Researcher: The target is the GW domain of the bifunctional autolysin from Staphylococcus epidermidis: KQTQSIGKYSVKPTNNGLYSIAWGTKNQQLLAPNTLANQAFNASKAVYVGKDLYLYGTVNNRTGWIAAKDLIQNST

The starting design is an 89-residue minibinder: SRLEKLKNRYDKLADEFDRFVVESESFEEGESDIFYAMKKFYDDPEESLKDLKDLLKKAKKSGKYSKKVIEFLEKFVEIVEEYVEALNQ

This is the structural model for those sequences.
Amino acid sequence: KQTQSIGKYSVKPTNNGLYSIAWGTKNQQLLAPNTLANQAFNASKAVYVGKDLYLYGTVNNRTGWIAAKDLIQNST
Amino acid sequence: SRLEKLKNRYDKLADEFDRFVVESESFEEGESDIFYAMKKFYDDPEESLKDLKDLLKKAKKSGKYSKKVIEFLEKFVEIVEEYVEALNQ
């Protein structure tokens, strides 16, 4: 059973963007990588797609999925 | 084209399923496997179809999946089956 990861994150400057679907292609991109750099991301759900972890949450007033590898978890 | 129309239908259904998963607080079993099979569609639609059919069989036998999830799986299998068929013509 998959453990849900929630909390506050920062988006890495080198990221892949925010998507409407956890494994999204370019057609599902909601926000481009350059708009997300260093922005706060508040995660509420997590899912593995194969070996890759994706987090669902809100950034820049948009809601969607970001790859966990593109995030830095805030310690507090 | 027929392939483009089928891909558009697939993308729409995928959006609907993703929203269903996000809105369903209790659905965790199988969602990772389903998302993975859905992702494969774009790179290997035949393997995606195999995985989706296996997931549908498991869902129907287990009794652990909601009717809605089974309906999504049935629709995914239908679209991907038609897509694979069109690719092989």
């Amino acid at each position: 059973k998959q453990t849900q990861s929630i909390g506050k994150y920062s988006v890495k400057p080198t990221n892949n963007g925010l998507y409407s679907i956890a494994w999204g292609t370019k057609n599902q991109q909601l926000l481009a990588p350059n708009t997300l750099a260093n922005q706060a991301f508040n995660a509420s759900k997590a899912v593995y797609v194969g070996k890759d972890l994706y987090l669902y949450g809100t950034v820049n007033n948009r809601t969607g999925w970001i790859a966990a590898k593109d995030l830095i978890q805030n310690s507090t | 084209s027929r392939l483009e129309k089928l891909k558009n239908r697939y993308d729409k259904l995928a959006d609907e399923f993703d929203r269903f998963v996000v809105e369903s607080e209790s659905f965790e079993e199988g969602e990772s496997d389903i998302f993975y099979a859905m992702k494969k569609f774009y790179d290997d639609p035949e393997e995606s179809l195999k995985d989706l059919k296996d997931l549908l069989k498991k869902a129907k036998k287990s009794g652990k999946y909601s009717k809605k999830v089974i309906e999504f799986l049935e629709k995914f299998v239908e679209i991907v089956e038609e897509y694979v068929e069109a690719l092989n013509q």

How does it sit on the target?

Modeller: Every structure and binding outcome here comes from computation, and none from measurement. The binder leans on the target with its first two helices. On helix 1, Asp18 rests against target Ile21 and Trp65 and hydrogen-bonds to the latter, while Val22 meets target Tyr56. On helix 2, Ser32 hydrogen-bonds to the backbone of target Tyr48. Binder Phe35 covers target strand residues Val47 and Val49, and binder Tyr36 lies over target Val49 and Gly50. Further along that helix, Lys39 touches target Trp23 and Val49, and Tyr42 meets a target loop at Trp23 and Thr25.

Researcher: What does Asp18Gln do on the binder's first helix?

Modeller: The mutant scores above the starting design and becomes the running best. Glutamine keeps the packing against target Ile21 and Trp65 and the hydrogen bond to Trp65. The contacts alone don't explain the gain, but a neutral amide may be easier than a charged carboxylate to bury beside these nonpolar side chains.

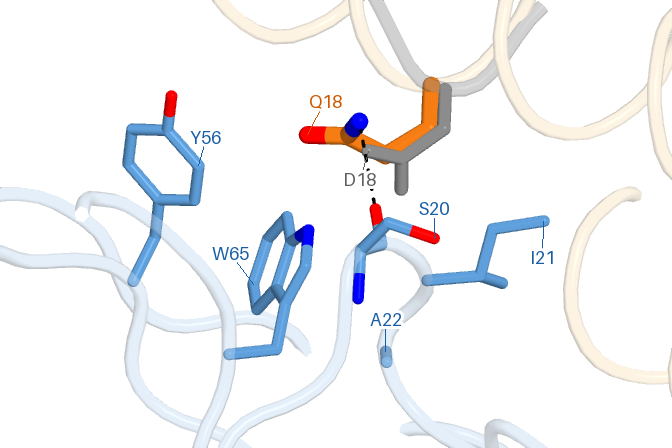
Asp18Gln is shown with the old side chain in gray, the new one in orange, and target Ser20, Ile21, Ala22, Tyr56 and Trp65 in blue. Each close-up shows one of several predicted models, with close polar atoms joined by dashes; only those that persist from model to model count as bonds in the text.

Researcher: And Asp15Glu, a turn earlier on that helix?

Modeller: It scores above the running best and is carried forward with Gln18. Aspartate only grazes target Ser20 and Ile21, whereas glutamate settles against both. The charge is unchanged, so the extra methylene's reach probably helps. Elsewhere, binder Tyr42 loses contact with target Thr25.

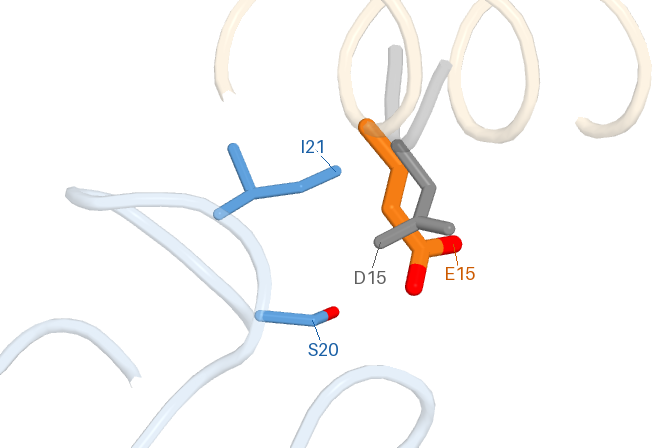
Asp15Glu is shown beside target Ser20 and Ile21.

Researcher: What about Val22Leu, also on helix 1?

Modeller: That mutant scores below the running best, so valine stays. Leucine retains valine's contacts with target Tyr56 and Trp65 and adds target Lys45. New hydrogen bonds form nearby, but binder Glu31 loses its salt bridge to target Lys45 and its contact with target Val47, and binder Phe35 leaves target Trp65. The larger side chain may unsettle the seating of helix 2.

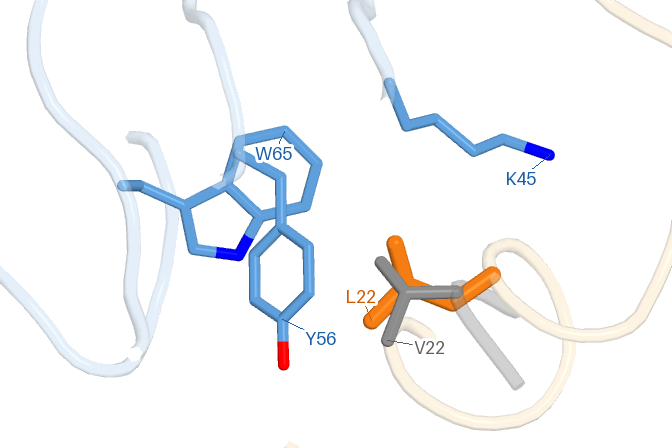
Val22Leu is shown with target Lys45, Tyr56 and Trp65.

Researcher: How does the binder fare with Gln18Ile?

Modeller: It scores below the running best, and Gln18 is kept. Both side chains lie against target Ile21, Trp23 and Trp65, but isoleucine cannot make glutamine's hydrogen bonds to target Trp65 and the Ala22 backbone. Binder Glu28 gains a salt bridge to target Lys1. Isoleucine's shape may fit poorly here, so the missing hydrogen bonds need not be the cause.

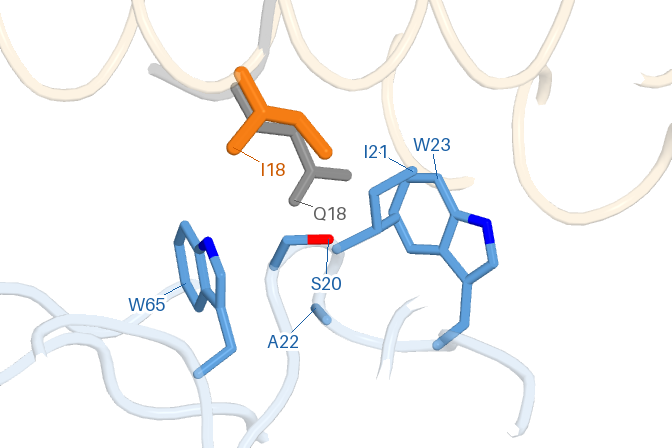
Gln18Ile is shown among target Ser20, Ile21, Ala22, Trp23 and Trp65.

Researcher: What happens with Glu28Gly, in the loop between the binder's first two helices?

Modeller: The mutant scores about level with the running best and is not adopted. Glutamate only brushes target Gln2, and glycine has no lasting contact, which suggests this side chain contributes little.

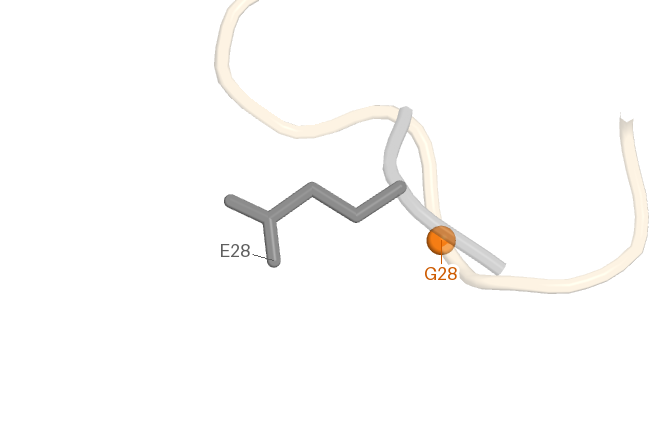
Glu28Gly is shown with no target residue near enough to draw.

Researcher: Suppose the binder takes Ala14Tyr, Val22Met, Phe27Asp and Glu31Gln together?

Modeller: That combination scores far below the running best and is dropped. Beforehand, Ala14 on helix 1 skims target Ile21, and Phe27 in the loop skims target Lys45. Val22 sits against target Tyr56 and Trp65, while Glu31 on helix 2 pairs with target Lys45 and touches target Val47. The mutant cannot be placed reliably on the target, so there are no new contacts to interpret, and no single substitution can be blamed.

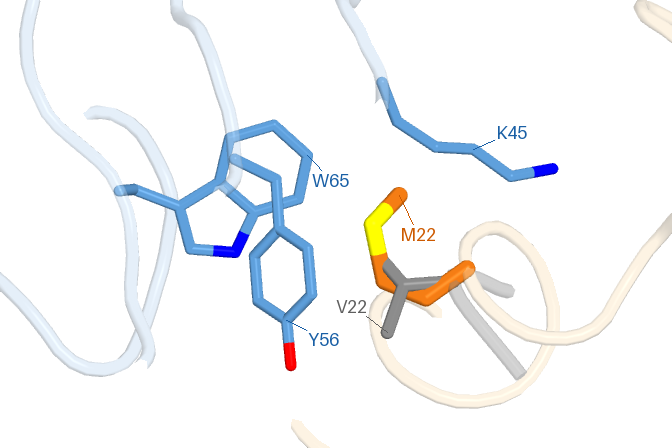
Val22Met is shown with target Lys45, Tyr56 and Trp65.

Researcher: What does Gln18Val give on helix 1?

Modeller: It roughly ties with the running best, which keeps glutamine. Like isoleucine, valine touches target Ile21, Trp23 and Trp65 without the hydrogen bonds, and this time binder Glu25 gains a salt bridge to target Lys1. Those hydrogen bonds therefore seem dispensable. Valine's smaller size may suit the site, though the contacts don't show why it fares differently from isoleucine.

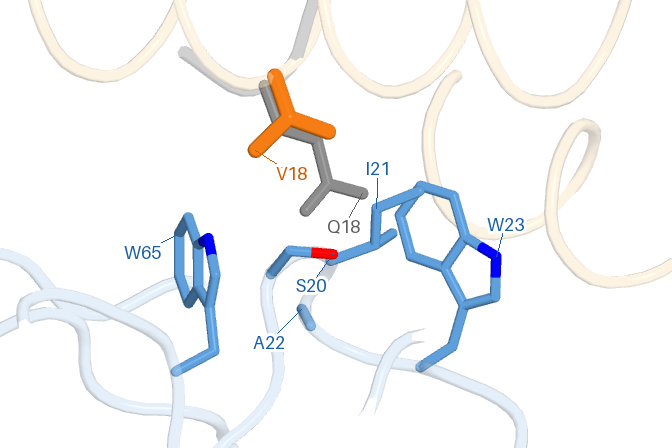
Gln18Val is shown among target Ser20, Ile21, Ala22, Trp23 and Trp65.

Researcher: And Asp54Glu, on the binder's third helix?

Modeller: There is no real change from the running best, so Asp54 remains. Neither residue holds a contact with the target, and the substitution preserves the charge.

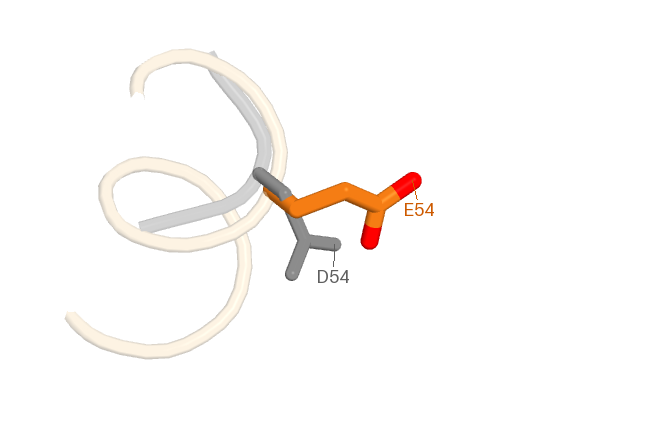
Asp54Glu is shown with no target residue within drawing range.

Researcher: How about Phe35Met, on binder helix 2?

Modeller: Methionine scores below the running best and is not retained. Phenylalanine nestles among target Trp23, Val47, Val49 and Trp65, and methionine reaches all but Trp65. A broad, rigid ring probably fills this hydrophobic patch better than a flexible chain. The drop comes despite new contacts from binder Val21 to target Lys45 and from binder Ser32 to target Gln2.

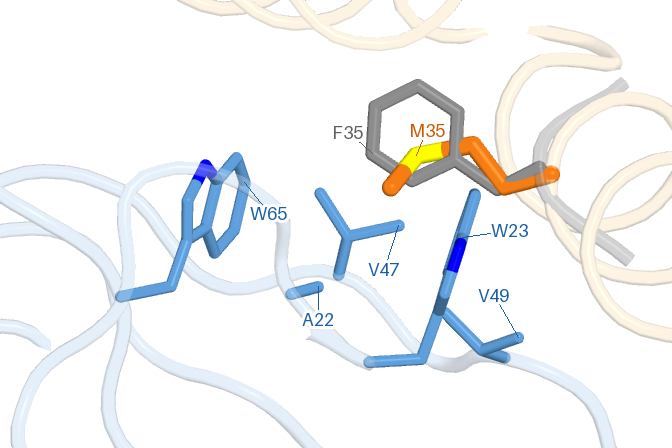
Phe35Met is shown with target Ala22, Trp23, Val47, Val49 and Trp65.

Researcher: What about Tyr36Asp, next door on the binder?

Modeller: This mutant scores below the running best, so tyrosine stays. Its ring lies across target Val49 and Gly50, which aspartate hardly reaches. A short, charged side chain is likely a poor cover for that nonpolar surface, even with binder Glu28 now pairing with target Lys1 and binder Ser32 resting against target Tyr48.

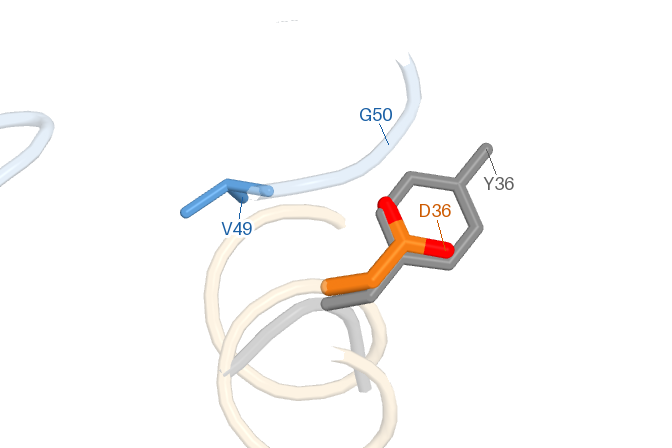
Tyr36Asp is shown beside target Val49 and Gly50.

Researcher: What comes of combining Glu15Ile and Val22Tyr on helix 1 with Glu31Pro and Tyr36Trp on helix 2?

Modeller: The mutant scores far below the running best, and none of it is kept. It replaces binder residues that meet target Ser20 and Ile21, Tyr56 and Trp65, Lys45 and Val47, and Val49 and Gly50, respectively. No trustworthy arrangement of the complex emerges. Proline could disturb helix 2 and the larger rings could crowd the interface, but their effects cannot be separated.

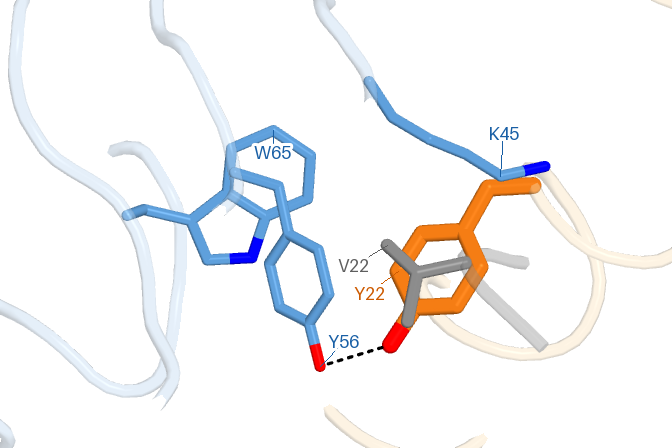
Val22Tyr is shown with target Lys45, Tyr56 and Trp65.

Researcher: And Gln18Thr, Val22Ile, Glu31Tyr and Asp43Glu, across the same two helices?

Modeller: Together they score below the running best and are discarded. Of glutamine's contacts, Thr18 keeps only the packing against target Trp65. Ile22 still meets target Tyr56 and Trp65, but Tyr31 gives up the salt bridge to target Lys45 and the contact with target Val47. Binder position 43 stays off the target either way. Binder Phe35 also loses target Trp65, while binder Glu15 gains target Gln28. The thinner interface may explain the drop, though no substitution is isolated.

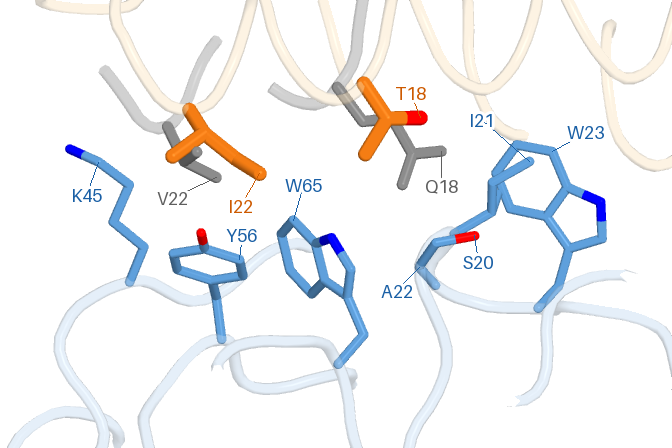
Gln18Thr and Val22Ile are shown with target Ser20, Ile21, Ala22, Trp23, Lys45, Tyr56 and Trp65.

Researcher: What does Met38Phe do on binder helix 2?

Modeller: It scores below the running best, leaving Met38 in place. Either residue touches target Trp23, but with phenylalanine the binder shifts. Binder Gln18 loses its hydrogen bonds to target Ala22 and Trp65, and binder Glu31 its salt bridge to target Lys45. The stiffer ring may force a less favorable seating, despite new contacts such as binder Phe17 against target Trp23.

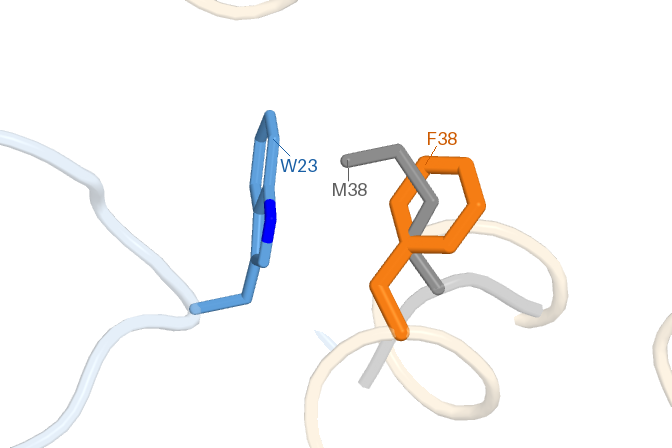
Met38Phe is shown beside target Trp23.

Researcher: What about a binder with Asp11Tyr on helix 1, Phe27Gly in the loop, and Lys75Glu and Glu81Asp on helix 4?

Modeller: This mutant scores above the running best, and all four substitutions are carried forward. Where Asp11 hydrogen-bonds to target Gln28, Tyr11 spreads across target Ile21, Trp23 and Gln28. Binder position 27 still only grazes target Lys45, and the helix 4 positions have no stable target contact. Binder Ala14 now meets target Trp23, while binder Phe35 gains target Ala22 and trades its packing against target Trp23 for a hydrogen bond from its own backbone. Binder Gln18 loses target Trp23, and binder Glu31 loses target Val47. The tyrosine's coverage of nonpolar surface is a plausible contributor, but the gain belongs to the set.

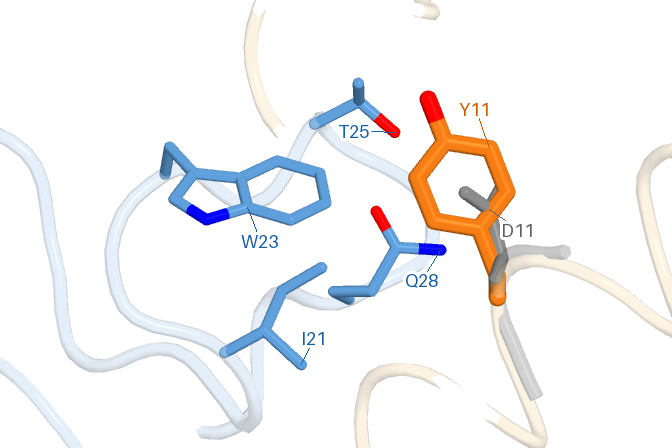
Asp11Tyr is shown with target Ile21, Trp23, Thr25 and Gln28.

Researcher: How does Val21Glu fare on binder helix 1?

Modeller: It scores below the new running best and is left out. Like valine, glutamate only brushes target Lys45, forming no salt bridge despite the opposite charges. Binder Glu28 and Glu31 engage target Lys1, while binder Tyr11 comes away from target Ile21 and Gln28. That lost packing may outweigh the added polar contacts.

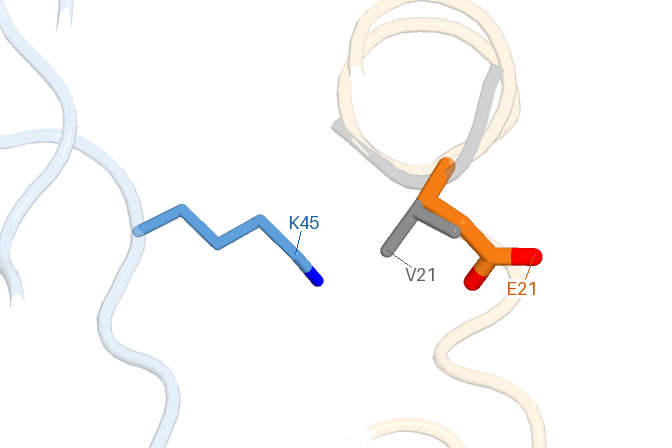
Val21Glu is shown beside target Lys45.

Researcher: And Val21Met at the same position?

Modeller: It probably scores below the running best, so valine is kept. Methionine also makes only glancing contact with target Lys45, while binder Tyr11 loses target Ile21 and binder Gln18 no longer packs against target Trp65. Both replacements may act indirectly, by altering how helix 1 sits.

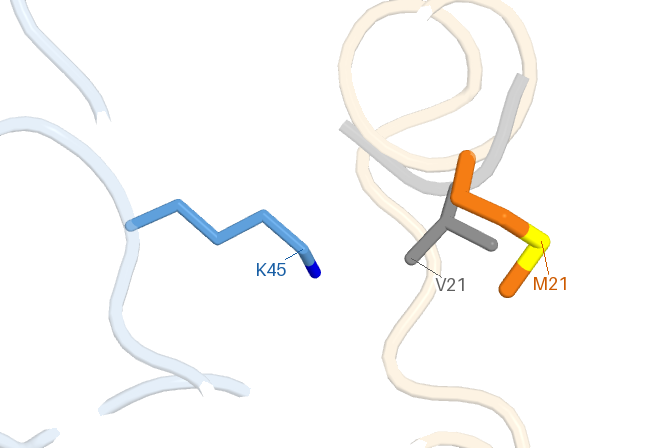
Val21Met is shown beside target Lys45.

Researcher: What does Phe35Met do in the binder that now carries Tyr11?

Modeller: Here it scores slightly below the running best, and Phe35 stays. Methionine holds on to target Val47 and Val49, but loses target Ala22 and Trp65 and the backbone hydrogen bond to target Trp23. Binder Tyr11 slips off target Ile21 and Trp23, and binder Ala14 also leaves that tryptophan. New salt bridges from binder Glu31 and Lys39 to target Lys1 and Asp52, respectively, may partly compensate, as may binder Tyr42 meeting target Trp23. In both backgrounds, methionine misses target Trp65.

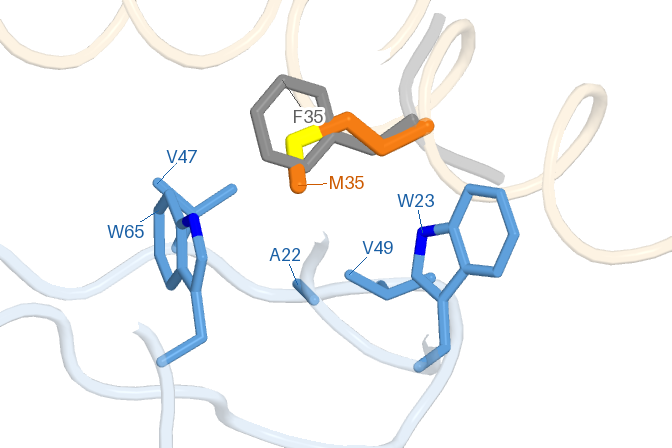
Phe35Met is shown among target Ala22, Trp23, Val47, Val49 and Trp65.

Researcher: Which design is best overall?

Modeller: The one carrying Asp11Tyr, Asp15Glu, Asp18Gln, Phe27Gly, Lys75Glu and Glu81Asp. It scores far above the start, and its interface is predicted with moderate confidence. Its sequence is: SRLEKLKNRYYKLAEEFQRFVVESESGEEGESDIFYAMKKFYDDPEESLKDLKDLLKKAKKSGKYSKKVIEFLEEFVEIVDEYVEALNQ

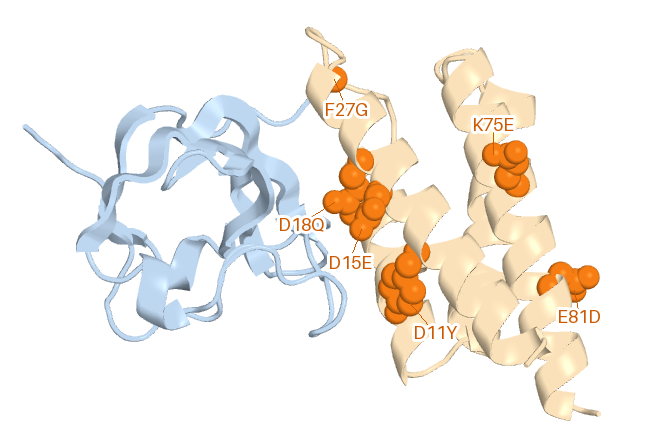
The whole final complex is shown with the target in pale blue, the binder in pale orange, and side chains that differ from the start as orange spheres.

Researcher: So what does this target want from a binder?

Modeller: The predictions favor closely fitted cover for the target's nonpolar Ile21, Trp23, Val47, Val49, Tyr56 and Trp65, supported by polar contacts. On binder helix 1, they favor glutamate at 15, long enough to reach target Ser20 and Ile21, and a compact valine at 22. Position 18 suits neutral glutamine, with valine about as good, while aspartate and isoleucine do less well. Tyrosine at 11 covers target Ile21, Trp23 and Gln28, though its support comes only from a combined mutant.

On binder helix 2, they favor aromatic rings at 35 and 36 over the target's valines, and flexible methionine at 38 against target Trp23. The best design also keeps binder Glu31 paired with target Lys45, Ser32 bonded to the target Tyr48 backbone, Lys39 against target Trp23 and Val49, and Tyr42 against target Thr25.

The predictions argue against extra bulk at binder positions 22 and 38, methionine at 35, aspartate at 36, and glutamate or probably methionine at 21. New salt bridges to target Lys1 are a poor guide, since none of the mutants that gain one scores above the running best.